Changing an antibody Fv against diphthamide biosynthesis protein 3

The binder covered a surface of short strands and cysteine-bearing loops on diphthamide biosynthesis protein 3 from Dikarya, where prolines and hydrophobic side chains lay beside charged ones. All structures and binding effects here were predicted by computation, and none is an experimental finding.

Target: MPVSYYDEIELEDMSYDEEKDLFHYPCPCGDRFEITRSQLKDAEDVARCPSCSLIIRVVFDPIDFEDDDEPPRNTVDTSSNSVVAAAA

Starting Fv: VH: QVHLVQSGAEVKKPGASVKVSCKASGYTFKLSLMHWVRQAPGQRLEWMGWISTYFGEPRYSQKFQDRVTITRDTSASTAYMELSSLRSEDTAVYYCALRYVTETGRLEIIWGQGTMVTVSS VL: DIVMTQSPDSLAVSLGERATINCKSSQNLSLNSDGKNSLAWYQQKPGQPPKLLFYWASTRASGVPDRFSGSGSGTDFTLTISSLQAEDVAVYYCHQSRNGLSTFGGGTKVEIK

Structure prediction before any mutation:
């Protein structure tokens, strides 16, 4: 069967946990969908609930997670869409 | 407004099965779980299982997993709970409950009115 | 299976006085992130479905009066009614949903003394 995302959530609408270095969003089971900074850096876009089988797609700009010494590509001009934009 | 309406009361004999329906209105089946909970007369609430309304994958309490089947029909916005091999101790009110996340990230729960199932000879 | 133990089984309290209901889980209910707990409180009056009072142990549900408070973490949780009113006569249940499976406590019946 094709993978069907149950919903899509902008990374900026997720909450960030500094201690565990992950982003989370409420799950109807009473837990959270979670995705780590490391996963986002690897271009993963699926946040999973550790307590149930639900998943969401995380919408984010992968360029915000590229290494410091990579040359910037000529594509993204929005400085407001980074991981820090979770305050939006 | 989200509203849940359950099917009517049932009287069954031991060994039979019962299938209770729970129709949702005012909410699209998206980020939500439909729970089934029963309560025998004078007894505590007892969780039976849930189903992801979008994915259709159920989860069951160990106590009921051999006898309960939870399904849903997305096009009808309806969930179903079927309990087989009924015994007199299955006499109870059966509730559905929809747990979901609001647009502001709050958890909400809406309960159906309950369905009385009586199992007697 | 996580066992939820409520105490007391019943509680008689004079109008305007404090009611305290305890709930203990057999396992830690703390979530992986943000330190919240997968513990809810419900109020149930005769002939009615349960009403949600709190989720994540201390997060107030819509329409719940300020005299109610939820507290605790880990395995020990408390629901408090600071000044009991007549409409608060009900059975109260704690409920856990850790790891995608739920259990209810045995309930605490609150009555007017």

Binder residues are marked heavy or light and numbered sequentially along each chain; unmarked residues are the target's. The starting Fv was the first lead.

For this binder, S to G at heavy position 32 was predicted to hinder binding. The serine, in CDR-H1, had only grazed P28, and the variant could not be placed reliably. So faint a contact explained little, though glycine may have loosened the loop.

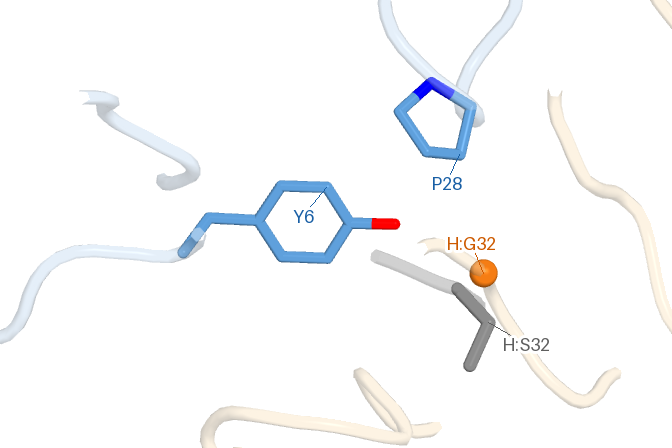
S to G at heavy position 32 near Y6 and P28, with the old side chain gray, the new one orange and target residues blue. The close-ups each come from a single predicted structure, whose polar contacts are dashed; the text counts only contacts that most of the models share.

A quick pass on D to Y at light position 34 predicted weaker binding. This CDR-L1 aspartate had formed a salt bridge with R32, packed against H24 and made a backbone hydrogen bond to D17. Tyrosine, bulky and uncharged, could not keep the salt bridge, and no dependable pose emerged.

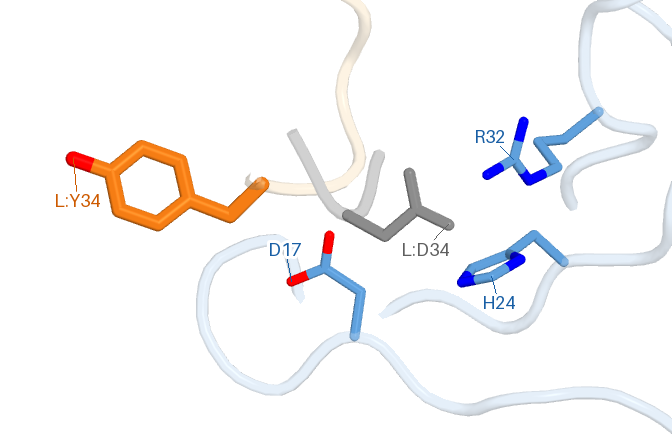
D to Y at light position 34, laid onto the earlier pose, with D17, H24 and R32.

F to S at heavy position 55, E to D at heavy 57 and S to G at light 33 together gave far worse predicted binding than the current lead. Heavy F55 had packed on L54, heavy E57 had no steady contact, and light S33 had brushed several residues, including R32. The variant's placement was uncertain. Lost hydrophobic cover on L54 was one plausible cause.

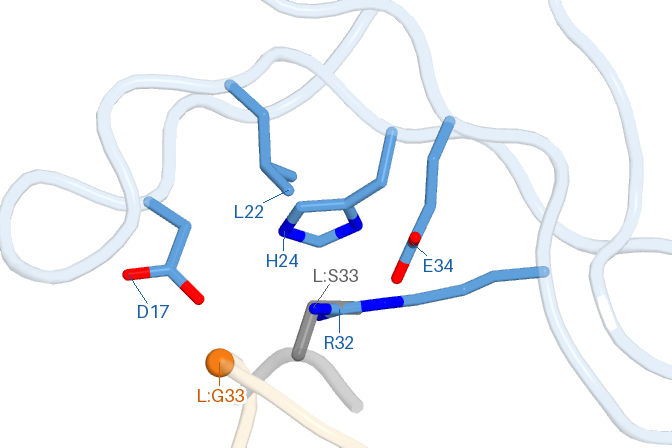
S to G at light position 33, with D17, L22, H24, R32 and E34.

With L to K at heavy position 107, binding was expected to be much weaker than the current lead's. The CDR-H3 leucine had rested on P28, and the lysine variant found no convincing pose. A positive charge probably suited this nonpolar spot poorly.

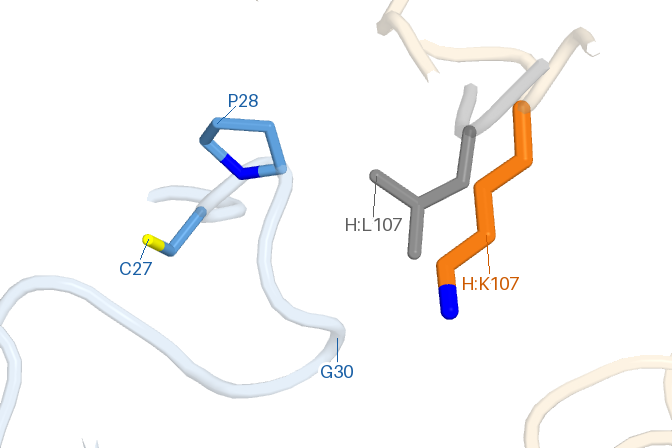
L to K at heavy position 107, laid onto the earlier pose, with C27, P28 and G30.

For R to F at heavy position 99, the predicted binding outlook was negative. The CDR-H3 arginine had also packed on P28, and with phenylalanine the complex was poorly defined. A more hydrophobic side chain was apparently not enough.

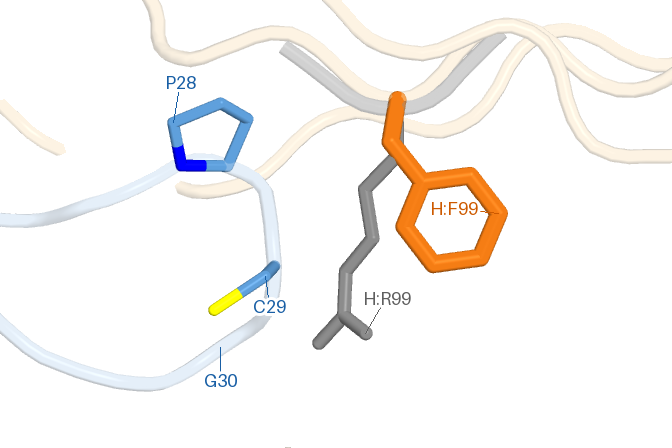
R to F at heavy position 99, laid onto the earlier pose, with P28, C29 and G30.

The design with K to R at heavy position 30, I to T at heavy 109 and N to S at light 32 was predicted to bind more avidly, and became the current lead. Heavy R30 formed a salt bridge with D7, where lysine had held no steady contact. Heavy 109 stayed unengaged, and light 32 traded a backbone hydrogen bond to K20 for a faint touch on R32. The salt bridge may have helped, but was not tested alone.

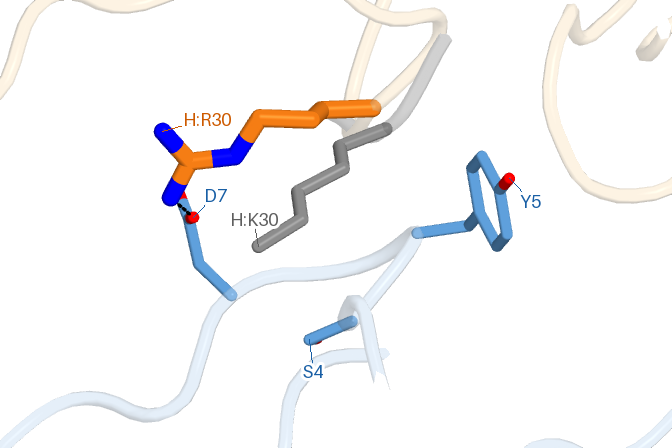
K to R at heavy position 30, the old binder laid onto the new pose, with S4, Y5 and D7.

G to E at heavy position 105 with S to F at light 97 was predicted to help binding, and both were carried forward. The glutamate packed on Y25 and P26, which glycine had barely reached. The CDR-L3 phenylalanine lay against G30, replacing a hydrogen bond to the C29 backbone. Light S32 and light S33 gained backbone hydrogen bonds to K20, and a like-charge encounter between light K36 and R32 disappeared. The D7 salt bridge and heavy L107's packing on P28 were lost, so the gain came with tradeoffs.

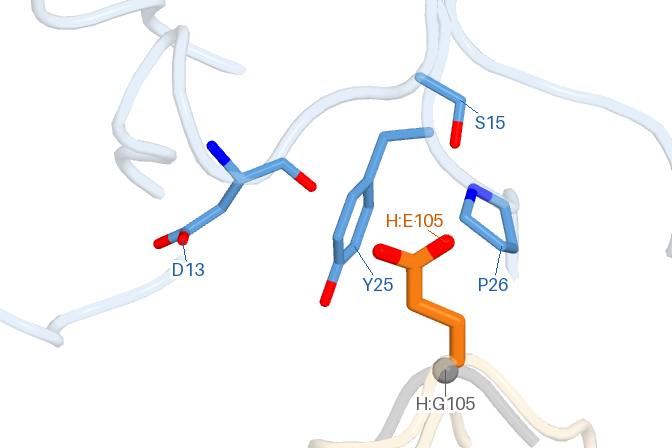
G to E at heavy position 105, with D13, S15, Y25 and P26.

A look at S to D at heavy position 32, L to F at heavy 107 and S to D at light 32 suggested little change in predicted binding, and the lead stayed. Heavy F107 packed on C27, P28 and G30, which leucine by then only skimmed. Both aspartates kept the serines' contacts. The D7 salt bridge returned while heavy V101 lost Y25, so gains and losses may have cancelled.

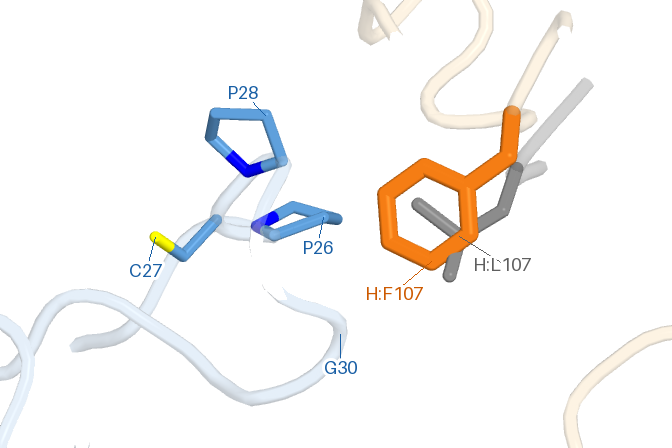
L to F at heavy position 107, with P26, C27, P28 and G30.

R to Y at light position 98 came out better than the current lead in predicted binding, and was kept. The arginine had initially bonded to D31 and S51, but by now had no steady target contact, and neither did tyrosine. The contacts did not explain the gain.

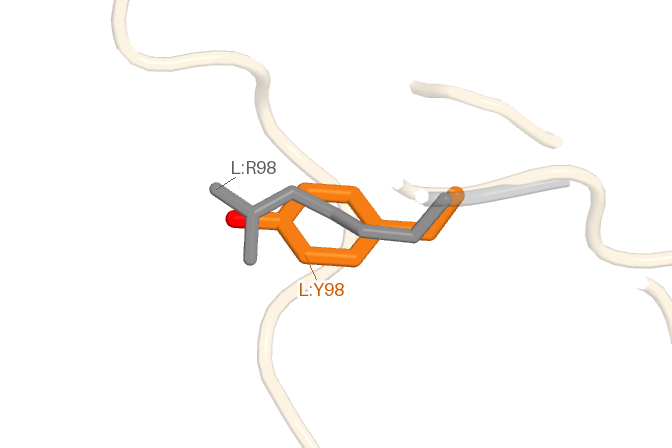
R to Y at light position 98, with no target residue close enough to draw.

For R to E at heavy position 59, Y to R at heavy 100 and S to V at light 32, binding was expected to be far weaker than the current lead's. The binder took a different pose. Heavy 59 exchanged hydrogen bonds to the S51 and C52 backbone for one to S4, heavy 100 drifted from P28 toward Y6, and light 32 left K20 for D31, P50 and S51. Reversing the charge at heavy 59 may have removed an anchor, since glutamate cannot donate arginine's hydrogen bonds.

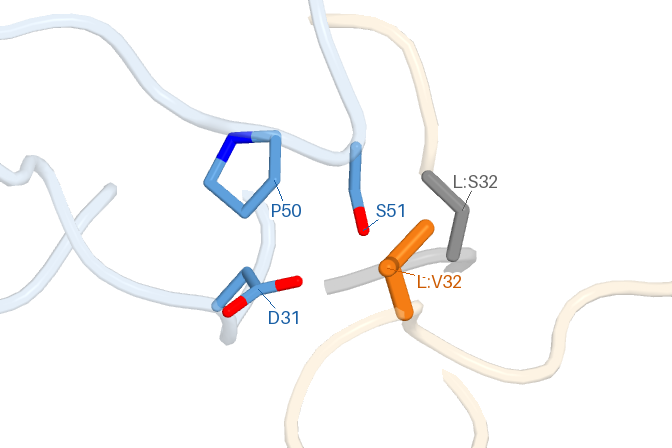
S to V at light position 32, the old binder laid onto the new pose, with D31, P50 and S51.

Y to L at heavy position 54 with E to G at heavy 105 had a neutral predicted binding outlook, and was not adopted. Leucine lost tyrosine's hydrogen bond to the Y5 backbone but packed on Y5, Y6 and now D7. Glycine gave up the packing on Y25 and P26. Unless the changes offset each other, neither heavy Y54 nor heavy E105 was essential.

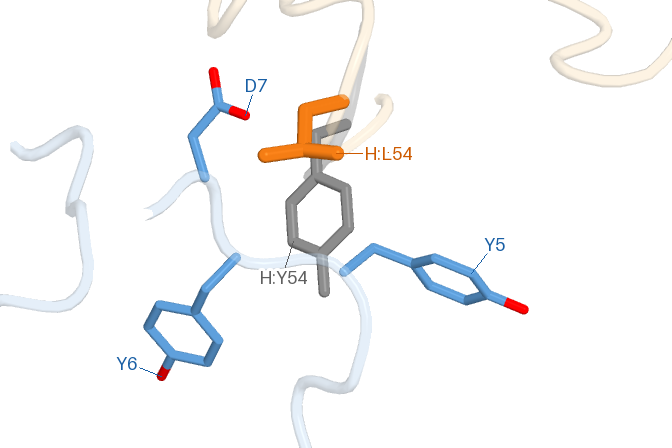
Y to L at heavy position 54, with Y5, Y6 and D7.

The design with F to L at heavy position 55, G to D at heavy 56 and E to I at heavy 57 was predicted to bind more tightly, and took the lead. In CDR-H2, leucine kept L54 and I55 and added Y6, while isoleucine packed on L54, where glutamate had made no steady contact. Heavy 56 remained unengaged. Heavy S52 also settled on L54, and heavy Y54 moved its hydrogen bond to the I55 backbone. Fuller cover of this hydrophobic patch probably contributed.

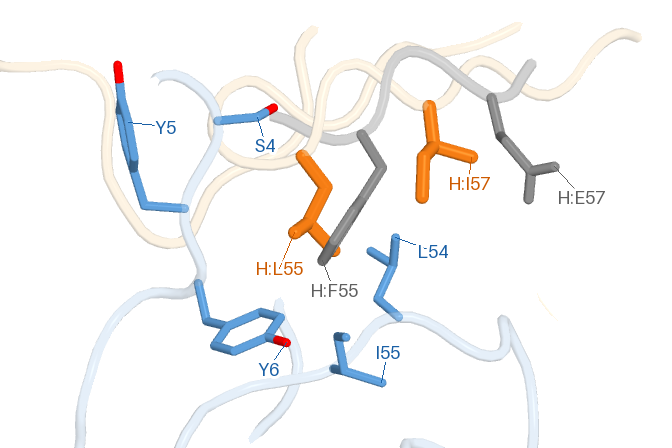
F to L at heavy position 55 and E to I at heavy 57, with S4, Y5, Y6, L54 and I55.

S to G at heavy position 32, L to F at heavy 33 and T to A at heavy 102 were together predicted to hinder binding severely. Heavy L33 had packed on P28 and C29, while heavy S32 and heavy T102 had just touched P28 and Y25, respectively. No trustworthy pose remained. The glycine had already fared poorly alone, and phenylalanine may have added crowding.

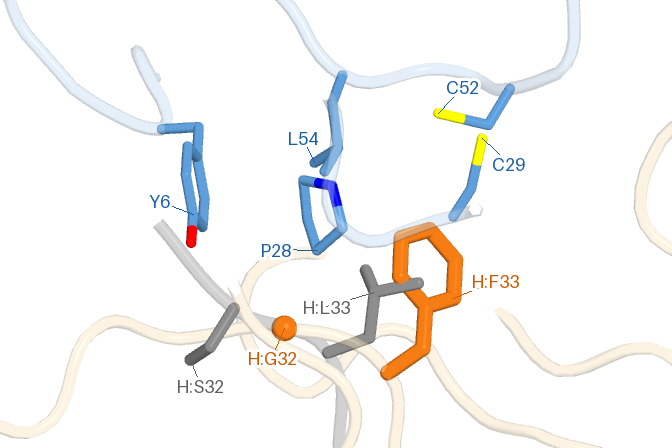
L to F at heavy position 33 and S to G at heavy 32, with Y6, P28, C29, C52 and L54.

A check of S to R at heavy position 32 predicted much weaker binding. Arginine lost serine's faint touch on P28, heavy Y54 came off Y6, and heavy I57 came off L54. The long side chain may have disturbed neighbouring loops, whereas the shorter aspartate had been tolerated in combination.

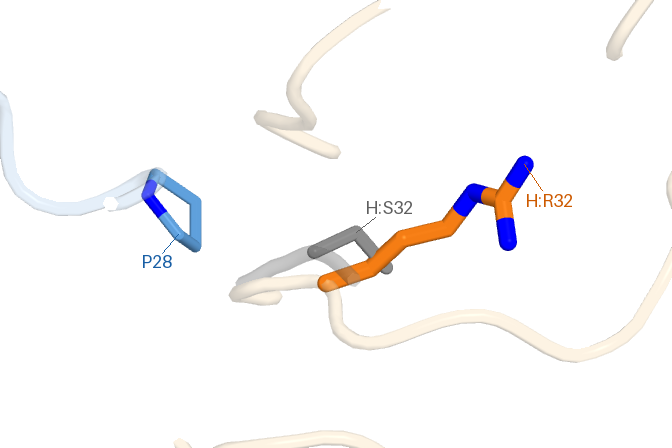
S to R at heavy position 32, with P28.

R to M at heavy position 99 gave far worse predicted binding than the current lead. Methionine scarcely reached P28, and the pose shifted. Heavy L33 gained L54, but heavy S52 and heavy I57 lost it, and heavy Y54 left Y6. Since phenylalanine had also fared poorly, arginine's reach or polar tip probably helped seat the binder.

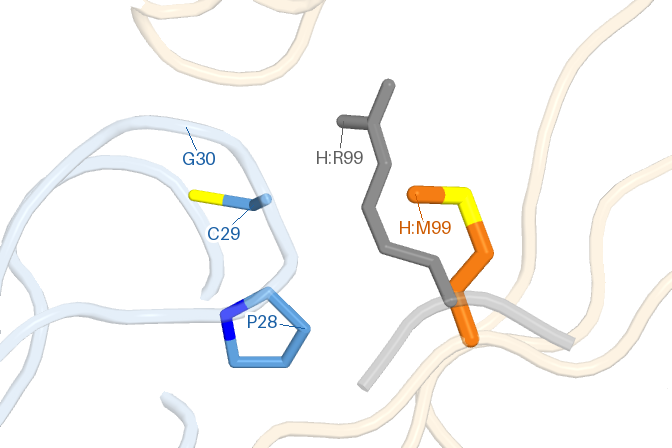
R to M at heavy position 99, with P28, C29 and G30.

With L to F at heavy position 33, W to L at heavy 50 and D to T at light 34, binding was expected to be much weaker. Phenylalanine kept C29 but left P28 for C52 and L54, which heavy 50 no longer covered. Threonine still packed on R32 and removed a like-charge approach to D31. Heavy S52 and heavy I57 lost L54, so disrupted hydrophobic packing probably outweighed that relief.

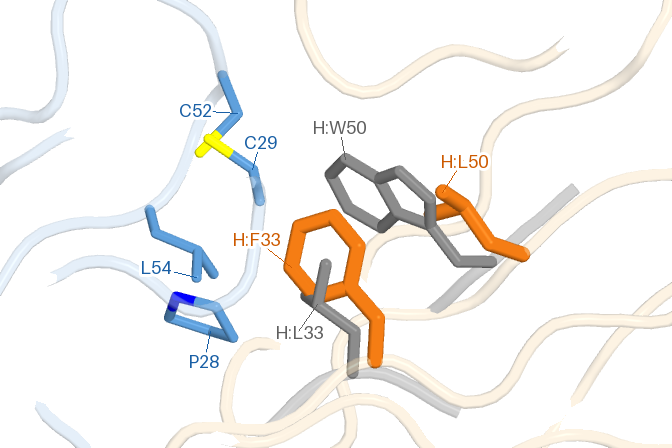
L to F at heavy position 33 and W to L at heavy 50, with P28, C29, C52 and L54.

The best design was the lead completed by the changes at heavy 55, 56 and 57. It also carried heavy R30, E105 and T109 and light S32, F97 and Y98. Its interface was confidently modelled, and its predicted binding was far better than the start's.

Final Fv: VH: QVHLVQSGAEVKKPGASVKVSCKASGYTFRLSLMHWVRQAPGQRLEWMGWISTYLDIPRYSQKFQDRVTITRDTSASTAYMELSSLRSEDTAVYYCALRYVTETERLETIWGQGTMVTVSS VL: DIVMTQSPDSLAVSLGERATINCKSSQNLSLSSDGKNSLAWYQQKPGQPPKLLFYWASTRASGVPDRFSGSGSGTDFTLTISSLQAEDVAVYYCHQFYNGLSTFGGGTKVEIK

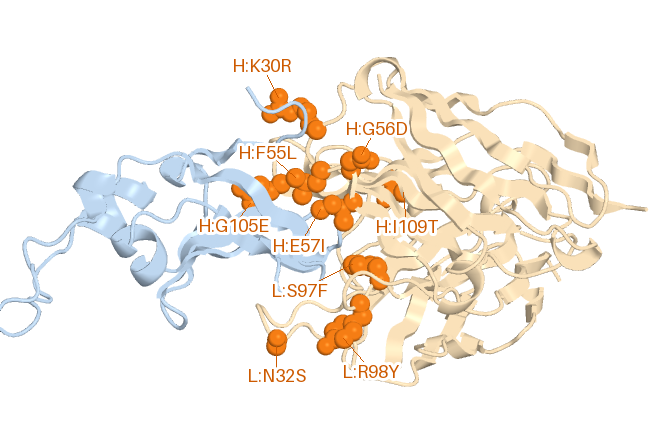
The final complex, target pale blue and binder pale orange, with side chains that differ from the start as orange spheres.

Overall, the predictions favored close packing on two patches. The Y25 to G30 stretch took aliphatic side chains at heavy 31, 33 and 101, arginine at heavy 99 and phenylalanine at light 97. The patch of Y6, C52, L54 and I55 took tryptophan at heavy 50 and branched hydrophobic residues at heavy 55 and 57. At the edges, heavy R30 paired with D7, and serines at light 32 and 33 made backbone hydrogen bonds to K20.

The predictions disfavored glycine or arginine at heavy 32, hydrophobic replacements for heavy R99, lysine at heavy 107 and tyrosine at light 34. Phenylalanine at heavy 33, smaller residues such as leucine at heavy 50 or serine at heavy 55, and charge reversal at heavy 59 also looked risky, though each was seen only alongside other changes.